Student: What catches my eye on this target is an exposed tryptophan, sitting on a helix where a nanobody could cover it. The target is a YaaL family protein from a Clostridiaceae bacterium, and these are the sequences I'm starting from.
Target: MGAELVKYGPGNSIKPKSVKRPVFRRSRASAALTCEERHIIDAALRAKEEWLEAGINFEQVTDELLVDYYTYRMKACESKYTYFLRLAKTKGLSHYLQV
Starting nanobody, the first baseline: QVQLQESGGGLVQAGGSLRLSCAASGTIFGALIDGWYRQAPGKQREWVAGIDIVDDPEYADFVKGRFTISRDNAKNTVFLQMNSLKPEDTAVYYCNRVIPWLPSGDQPWGKGTQVTVSS

Predicted structure:
Amino acid sequence: MGAELVKYGPGNSIKPKSVKRPVFRRSRASAALTCEERHIIDAALRAKEEWLEAGINFEQVTDELLVDYYTYRMKACESKYTYFLRLAKTKGLSHYLQV
Amino acid sequence: QVQLQESGGGLVQAGGSLRLSCAASGTIFGALIDGWYRQAPGKQREWVAGIDIVDDPEYADFVKGRFTISRDNAKNTVFLQMNSLKPEDTAVYYCNRVIPWLPSGDQPWGKGTQVTVSS
Repeated sequence: MGAELVKYGPGNSIKPKSVKRPVFRRSRASAALTCEERHIIDAALRAKEEWLEAGINFEQVTDELLVDYYTYRMKACESKYTYFLRLAKTKGLSHYLQV
Repeated sequence: QVQLQESGGGLVQAGGSLRLSCAASGTIFGALIDGWYRQAPGKQREWVAGIDIVDDPEYADFVKGRFTISRDNAKNTVFLQMNSLKPEDTAVYYCNRVIPWLPSGDQPWGKGTQVTVSS
């Protein structure tokens, strides 16, 4: 008897899909991201991809040393992703990450 | 590979409090996305609260101000503090940990813990 899973959006969403998809608008200062803001978003997205790849590899390996390797790899990638995600949230950029 | 076990449910009078726990075991990945869901008889399972990878909590409107989600990463445990309980909070409460590289059908769920709020 399996519990029915609530569908999640991409990223780290854990609630029912939002019925509202507002058009993003920055303050009146700019419609475009600064170089620093774009770098943070790109770094977070790249770190997330590396984390997902390490997790996929972890699920596929059976050798004891490779299990150890991918365990540490996932922890390192998680830390990098967490750092940039936290930085993005501090700067109000969460909408660009589709969290 | 990941197993979740809820605890802390029970019978409580309206206005009372309970604290649910969700202990994770097996392959542990630190601060993932954790959530609490509930299902009352004859109703669909509904999301109650979640905590993301950076410890930011989020709540369904019907529990805001009454429930608090938290996580102790050292103990691999997620908590749901439920205050000001109402009879409509009566349900089986489930925890879930989202492992983003697994398909939705392979996500780990707990077996649930019954919460009953009497008037």

Tutor: That is the target's Trp51. In the starting complex, the binder's Leu32, Ile53, Pro100 and Trp101 all rest against it. Nearby, the binder's Asp52 and Asp56 form salt bridges with the target's Lys89, and Ala31 uses its backbone to hydrogen-bond Glu78. Structures and effects here are all computed, not measured: plausible predictions that nobody has verified. Binder numbering simply runs along the chain.

Student: Take Gly30Pro/Val54Ala. Gly30, in CDR1, sits just within reach of the target's Glu78; Val54, in CDR2, lies against Thr82, Leu85, Arg86 and Lys89. Stronger binder, weaker binder or no change?

Tutor: No change, by prediction, so the baseline stays. Pro30 now meets Trp51 and Glu78, while Ala54 keeps only Leu85 and Lys89. The binder resettles: Leu32 gains Lys48 and Tyr81, but Ala31 loses its bond to Glu78. Gains and losses may roughly cancel.

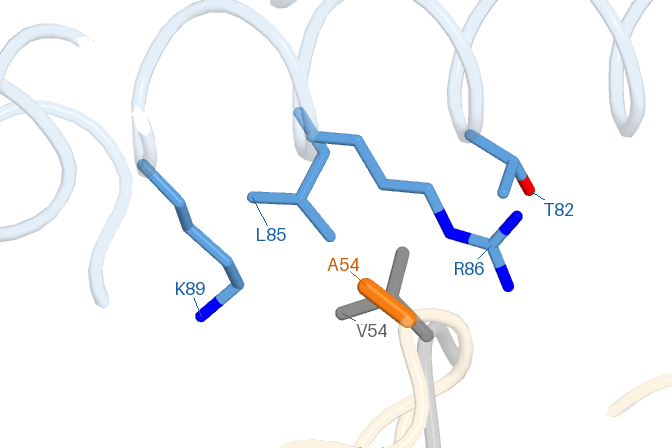
Close-up of Val54Ala, with the old side chain gray, the new one orange, and the target's Thr82, Leu85, Arg86 and Lys89 blue. Each close-up shows one of several predicted models, with close polar atoms joined by dashes; a bond that most other predictions lack is treated as absent in the text.

Student: Next, Asp34Asn/Trp101Arg. Asp34 in CDR1 has no lasting target contact. Trp101 in CDR3 covers Trp51, Leu52, Gly55, Glu59 and Met74, and hydrogen-bonds Glu59. Does this tighten or loosen the modelled complex?

Tutor: It loosens it, and the baseline stays. The model finds no reliable placement for this mutant, so there are no new contacts to read. Arginine may be a poor substitute for a broad aromatic on this largely nonpolar patch, though the pair leaves the blame unassigned.

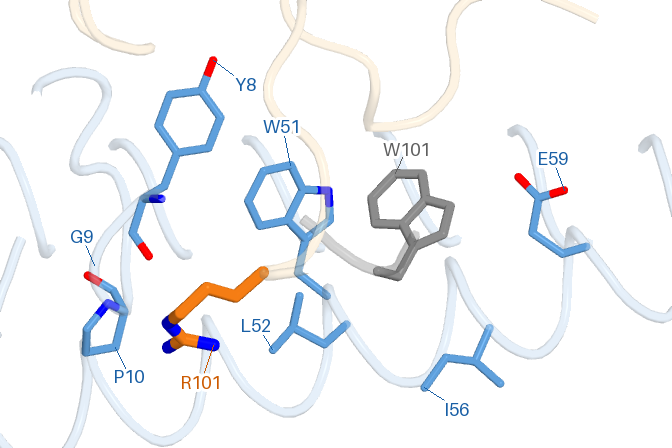
Close-up of Trp101Arg, laid onto the earlier design's pose, with the target's Tyr8, Gly9, Pro10, Trp51, Leu52, Ile56 and Glu59.

Student: What happens to binding with Ile33Arg/Ile51Leu? Ile33 in CDR1 grazes the target's Gly11 and Ser13, and Ile51 in CDR2 grazes Ile14.

Tutor: It likely stays put, as does the baseline. The binder shifts, and neither Arg33 nor Leu51 holds a lasting contact. Both old contacts were marginal, so perhaps little was at stake.

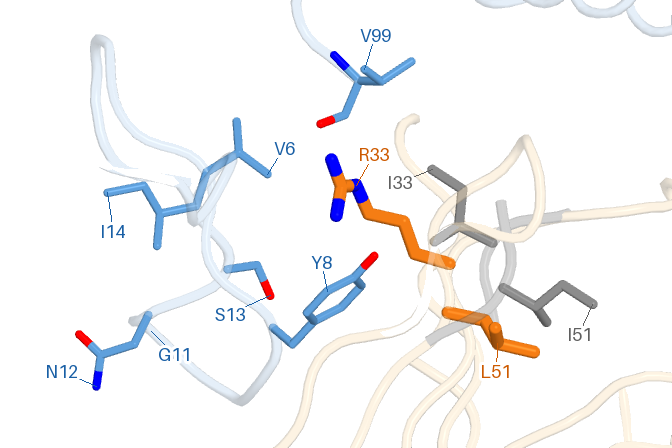
Close-up of Ile33Arg and Ile51Leu, with the target's Val6, Tyr8, Gly11, Asn12, Ser13, Ile14 and Val99.

Student: Would ordering Leu32Gln/Gly105Arg give me a better binder than I have now? Leu32 in CDR1 lies on Trp51; Gly105 in CDR3 is only near Leu5.

Tutor: No, an equivalent binder is predicted, and the baseline stays. Neither Gln32 nor Arg105 keeps a lasting target contact, and the framework's Trp47 comes away from Ile14. On contacts alone I'd expect a cost, so they don't explain this result.

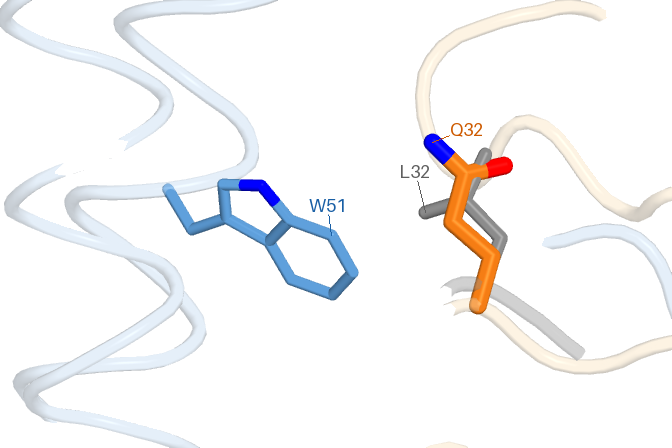
Close-up of Leu32Gln, with the target's Trp51.

Student: Is Ile53Arg/Asp56Ile an improvement over the baseline? Both sit in CDR2: Ile53 touches Trp51 and Tyr81, and Asp56 pairs with Lys89.

Tutor: No, it's predicted to be on par, so nothing carries forward. Arg53 leaves Trp51 but keeps Tyr81 and forms a salt bridge with Glu78; Ile56 lies on Lys89 without the charge pairing. Elsewhere, Leu32 gains Lys48 and Tyr81, while Thr27 loses Phe58, Ala31 loses its bond to Glu78 and Trp47 loses Ile14. One salt bridge may stand in for the other.

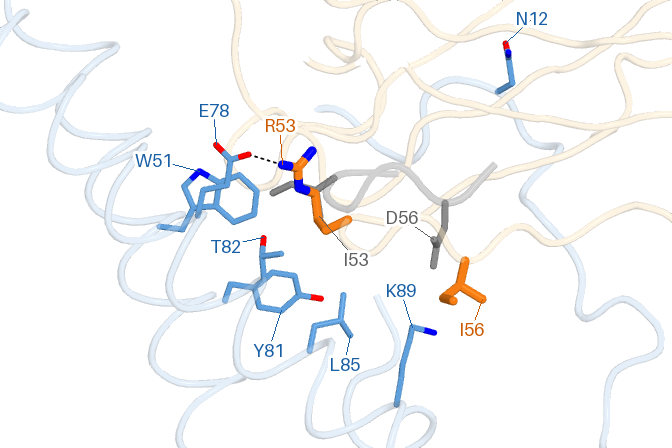
Close-up of Ile53Arg and Asp56Ile, with the target's Asn12, Trp51, Glu78, Tyr81, Thr82, Leu85 and Lys89.

Student: Sort Glu58Gln/Asn96Tyr for me: stronger, weaker or no change? Glu58 in CDR2 is loosely near the target's Lys15, and Asn96 in CDR3 is loosely near Tyr8.

Tutor: No change is expected, and the baseline stays. Gln58 has no lasting contact, while Tyr96 settles against Pro10. Thr27 parts from Phe58, and Trp47 from Ile14. The new aromatic contact may offset those losses.

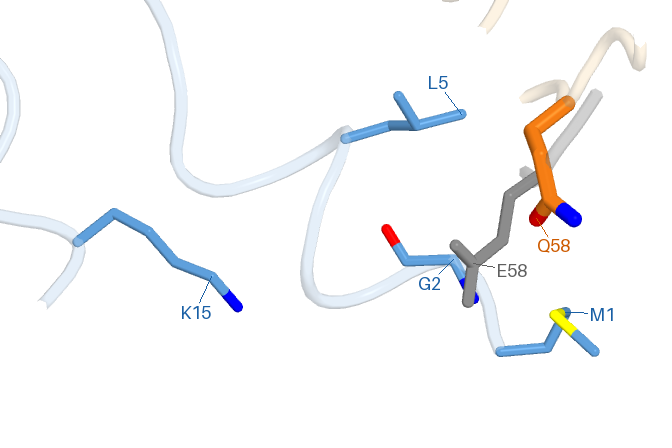
Close-up of Glu58Gln, with the target's Met1, Gly2, Leu5 and Lys15.

Student: Does Ala31Leu/Asp52Tyr tighten or loosen the complex? Ala31 in CDR1 makes that backbone bond to Glu78, and Asp52 in CDR2 makes a salt bridge with Lys89.

Tutor: The modelled complex loosens, and the baseline stays. No trustworthy placement emerges, so the new side chains can't be assigned contacts. Tyrosine lacks the negative charge that pairs with Lys89, which may matter, but Leu31 could share the blame.

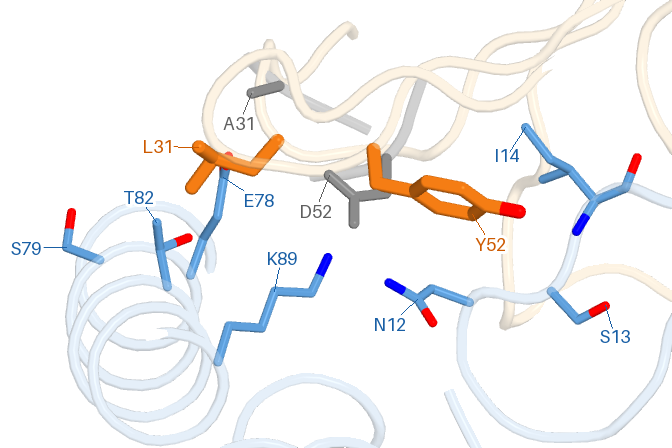
Close-up of Ala31Leu and Asp52Tyr, laid onto the earlier design's pose, with the target's Asn12, Ser13, Ile14, Glu78, Ser79, Thr82 and Lys89.

Student: And Ile51Val/Asp52Arg? Ile51 just grazes Ile14, and Asp52 again has Lys89 to lose. What happens to binding?

Tutor: It likely goes down, so the baseline stays. Again the model can't settle on a docked arrangement. Arg52 would put a positive charge where a negative one faced lysine, so repulsion is a reasonable suspicion.

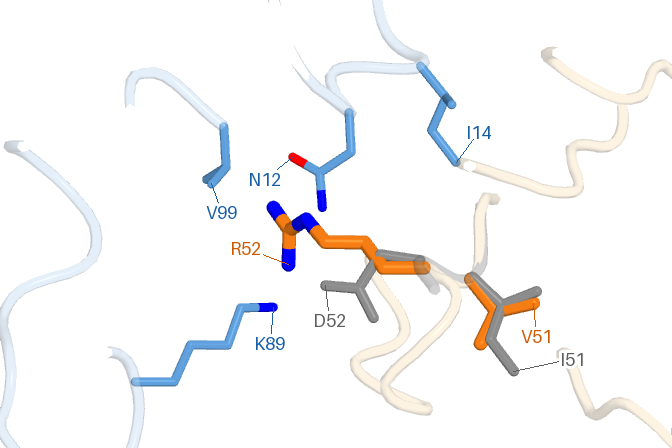
Close-up of Ile51Val and Asp52Arg, laid onto the earlier design's pose, with the target's Asn12, Ile14, Lys89 and Val99.

Student: Would ordering Ile53Leu/Trp101Leu give me a better binder? Ile53 touches Trp51 and Tyr81; Trp101 has its broad contact around Trp51 and its hydrogen bond to Glu59.

Tutor: No, a worse binder, according to the predictions. The baseline stays, and the mutant's position is too uncertain to describe contacts. Leucine is smaller than tryptophan and its side chain can't hydrogen-bond, so position 101 is a plausible culprit, though not an isolated one.

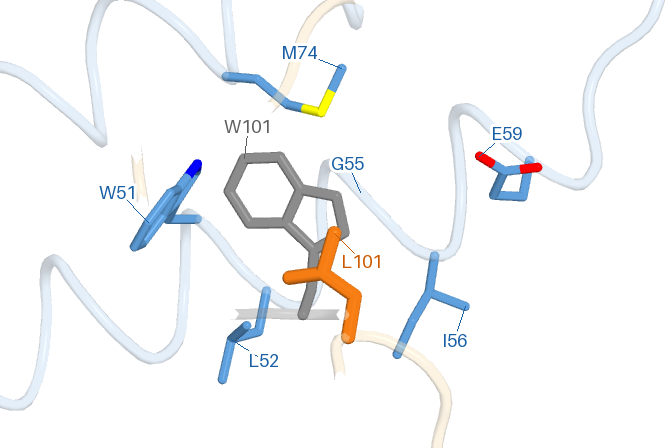
Close-up of Trp101Leu, with the target's Trp51, Leu52, Gly55, Ile56, Glu59 and Met74.

Student: Is Leu32Phe/Ile53Tyr an improvement over the baseline? Leu32 touches Trp51, and Ile53 touches Trp51 and Tyr81, so this adds two aromatics beside an aromatic.

Tutor: No, it's a predicted step backward, and the baseline stays. The model commits to no binding arrangement. Without contacts to compare, I can't say which replacement hurts, or why.

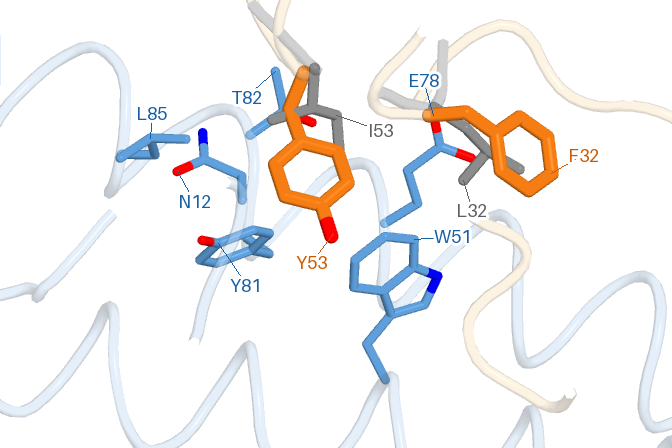
Close-up of Leu32Phe and Ile53Tyr, laid onto the earlier design's pose, with the target's Asn12, Trp51, Glu78, Tyr81, Thr82 and Leu85.

Student: Now Gly35Val/Gln107Glu: stronger, weaker or no change? Gly35 in CDR1 has no lasting contact, and Gln107 in CDR3 is merely near Leu5.

Tutor: No change, as modelled, and the baseline stays. Neither new residue gains a lasting contact. The binder moves a little differently elsewhere: Ile53 picks up Thr82 and Thr27 loses Phe58. Both positions probably contribute little directly.

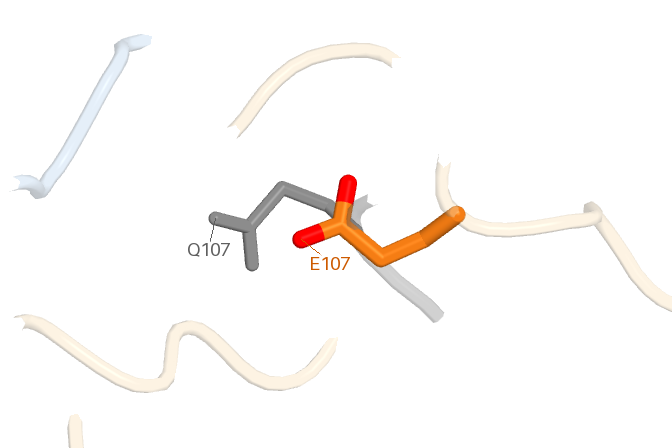
Close-up of Gln107Glu, with the old binder laid onto the new pose; no target residue is close enough to be drawn.

Student: Does Phe29Tyr/Leu32Tyr tighten or loosen things? Both are in CDR1: Phe29 lies on Phe58 and Met74, and Leu32 on Trp51.

Tutor: Neither; the complex is predicted to hold about as well, and the baseline stays. Tyr29 comes only loosely near Lys75, and Tyr32 has no lasting contact. Ile53 gains Thr82, but Thr27 loses Phe58 and Pro100 loses Leu52. Those losses look costly, so the contacts don't explain the level result.

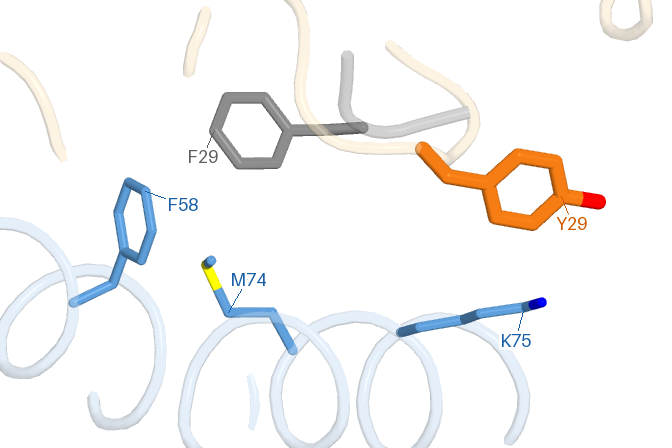
Close-up of Phe29Tyr, with the target's Phe58, Met74 and Lys75.

Student: What happens to binding with Ile33Pro/Asp52Leu? Ile33 grazes Gly11 and Ser13, and Asp52 holds Lys89.

Tutor: It likely goes down, and the baseline stays. Once more there's no dependable placement. Leucine can't replace aspartate's charge opposite Lys89, which may contribute, though Pro33 is also untested alone.

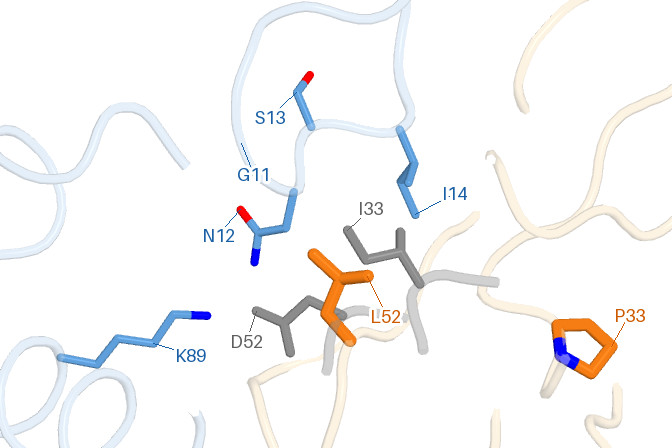
Close-up of Ile33Pro and Asp52Leu, laid onto the earlier design's pose, with the target's Gly11, Asn12, Ser13, Ile14 and Lys89.

Student: Would ordering Leu32Ile/Ser104Pro give me a better binder? Leu32 touches Trp51, and Ser104 in CDR3 is only near Leu5.

Tutor: Yes, a better binder is predicted, and this mutant becomes the baseline. Ile32 stays on Trp51, Pro104 rests on Tyr8, and Ile53 gains Glu78. Thr27 loses Phe58, Ala31 its bond to Glu78, and Trp47 its contact with Ile14. Proline's nonpolar contact with Tyr8 may help, but the two replacements aren't separated.

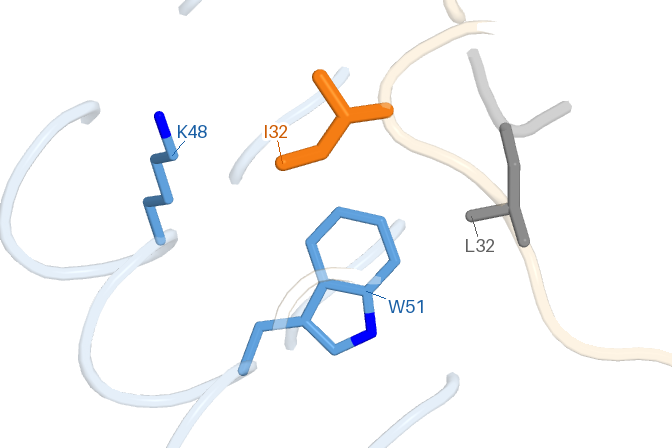
Close-up of Leu32Ile, with the old binder laid onto the new pose, and the target's Lys48 and Trp51.

Student: From that baseline, is Ile32Leu/Val54Tyr an improvement? Ile32 touches Trp51, and Val54 now touches Leu85, Arg86 and Lys89.

Tutor: No, it's a large predicted step backward, so Ile32 and Val54 stay. No credible placement is found. Leu32 was present in the starting design, so suspicion leans towards Tyr54, whose bulk may not fit.

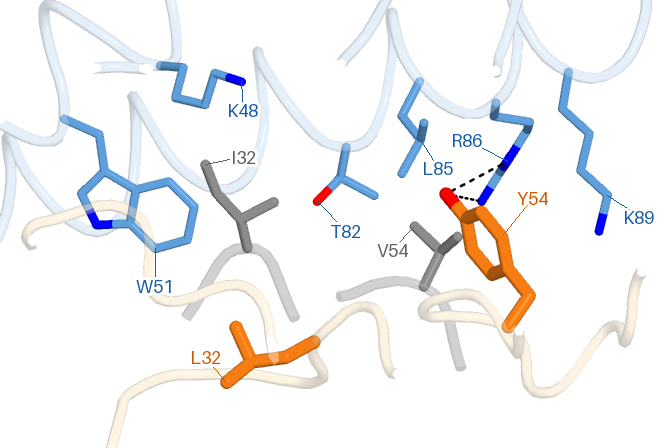
Close-up of Ile32Leu and Val54Tyr, with the target's Lys48, Trp51, Thr82, Leu85, Arg86 and Lys89.

Student: Then Ile33Leu/Val54Tyr: which bin? Ile33 now touches Leu5, and Val54 has the same neighbours as before.

Tutor: Weaker binder, again by a large predicted margin, and the baseline stays. The placement is again unreliable. Tyr54 is common to both mutants, which strengthens the case against its size without proving it.

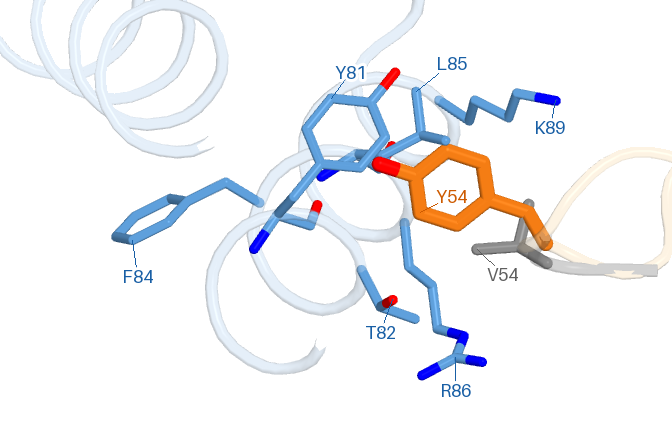
Close-up of Val54Tyr, laid onto the earlier design's pose, with the target's Tyr81, Thr82, Phe84, Leu85, Arg86 and Lys89.

Student: Does Val54Ala/Pro100Leu tighten or loosen the complex? Val54 touches Leu85, Arg86 and Lys89, and Pro100 in CDR3 touches Trp51.

Tutor: It tightens the modelled complex, and this mutant becomes the baseline. Ala54 keeps all three neighbours. Leu100 holds Trp51 and adds Lys48 and Leu52; Ile32 gains Tyr81, though Trp101 loses Leu52. Leucine's longer nonpolar side chain may account for the wider contact, but the benefit belongs to the pair.

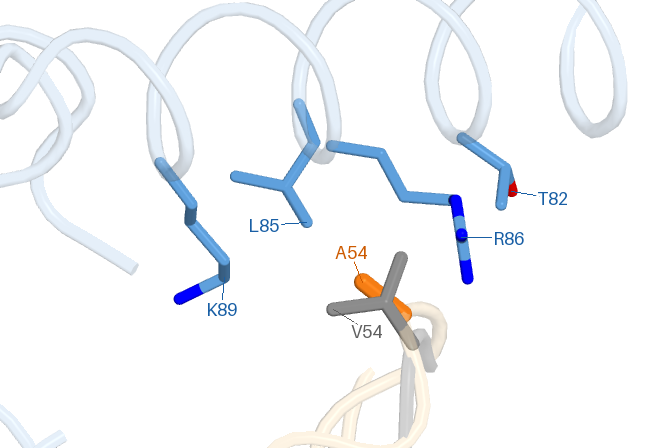
Close-up of Val54Ala, with the target's Thr82, Leu85, Arg86 and Lys89.

Student: What happens with Ala31Gly/Asp56Phe? Ala31 is now only near Trp51, and Asp56 lies against Lys89 as well as forming its salt bridge.

Tutor: Binding likely goes up, and this mutant becomes the baseline. Gly31 has no lasting contact, while Phe56 covers Arg86 and Lys89. Ile28 now touches Lys75 and bonds to it through its backbone; Gly30's backbone bonds to Glu78. Ala54 loses Lys89. An aromatic ring can sit well against positively charged side chains, which may outweigh the lost salt bridge.

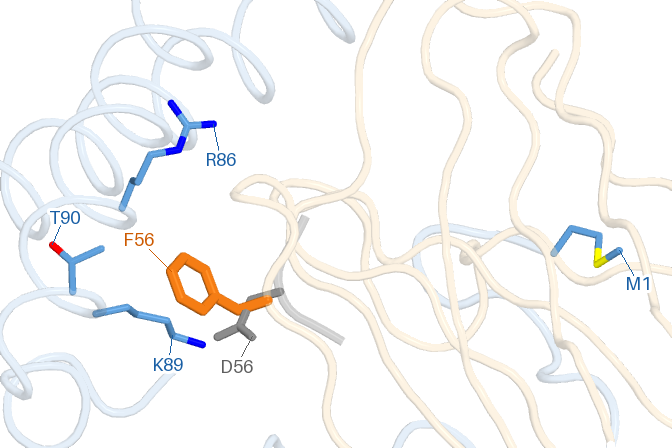
Close-up of Asp56Phe, with the target's Met1, Arg86, Lys89 and Thr90.

Student: Would ordering Ile28Met/Leu100Tyr give me a better binder? Ile28 in CDR1 has its contact and backbone bond with Lys75, and Leu100 covers Lys48, Trp51 and Leu52.

Tutor: No, a worse binder is predicted, and the baseline stays. Met28 keeps both interactions with Lys75 and adds Thr71; Tyr100 keeps all three of leucine's neighbours. Ile32 does lose Lys48, but that's thin evidence, so the contacts don't really explain the drop.

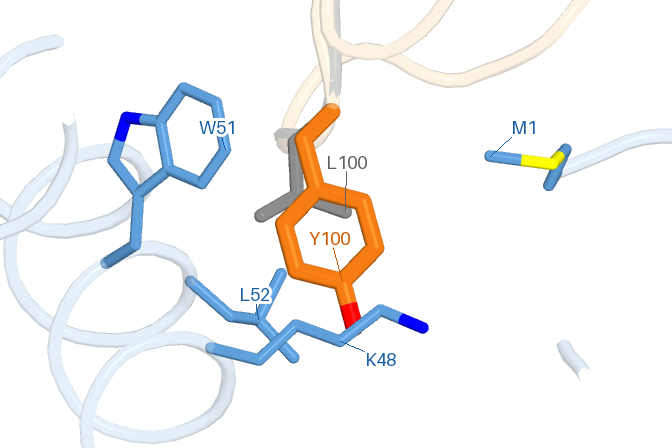
Close-up of Leu100Tyr, with the old binder laid onto the new pose, and the target's Met1, Lys48, Trp51 and Leu52.

Student: So which design stands as the overall best?

Tutor: The one carrying Ala31Gly, Leu32Ile, Val54Ala, Asp56Phe, Pro100Leu and Ser104Pro. It is predicted to be far better than the start, with moderate confidence in its interface.
Best design: QVQLQESGGGLVQAGGSLRLSCAASGTIFGGIIDGWYRQAPGKQREWVAGIDIADFPEYADFVKGRFTISRDNAKNTVFLQMNSLKPEDTAVYYCNRVILWLPPGDQPWGKGTQVTVSS

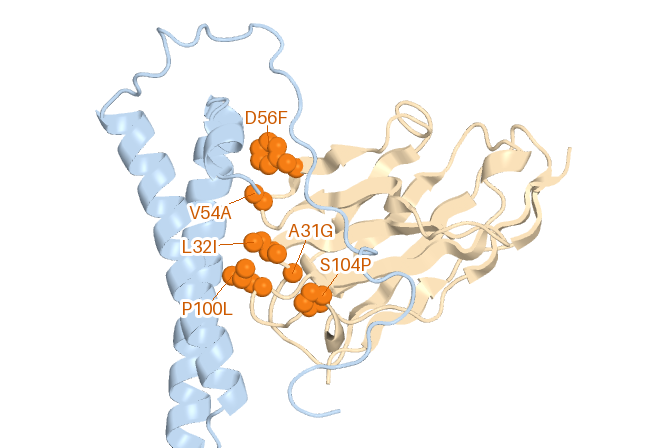
The whole final complex, with the target pale blue, the binder pale orange, and the side chains that differ from the start shown as orange spheres.

Student: What does this target want from a binder, then?

Tutor: The predictions favor a nonpolar cluster around Trp51: Ile32, Ile53, Leu100 and Trp101. Keep the tryptophan at 101, which also hydrogen-bonds Glu59; arginine and leucine there both came in weaker pairs. Position 32 is more forgiving, since glutamine and tyrosine appeared in level pairs. At 53, arginine was also tolerated, while leucine and tyrosine appeared only in weaker pairs.

Opposite Lys89, keep a negative charge at 52: tyrosine, arginine and leucine each came in a weaker mutant, though never alone. Position 54 favors something small, alanine or valine, and tyrosine is best avoided. At 56, phenylalanine over Arg86 and Lys89 belongs to the best design, though aspartate and isoleucine also served earlier.

Leucine at 100 and proline at 104 came in with improving pairs, so their separate shares remain unknown. In CDR1, Phe29 lies on Phe58, Thr71, Met74 and Lys75, while the backbones of Ile28 and Gly30 bond to Lys75 and Glu78. I'd preserve that arrangement, but hold the lesson loosely: tyrosine at 29 was part of a level pair.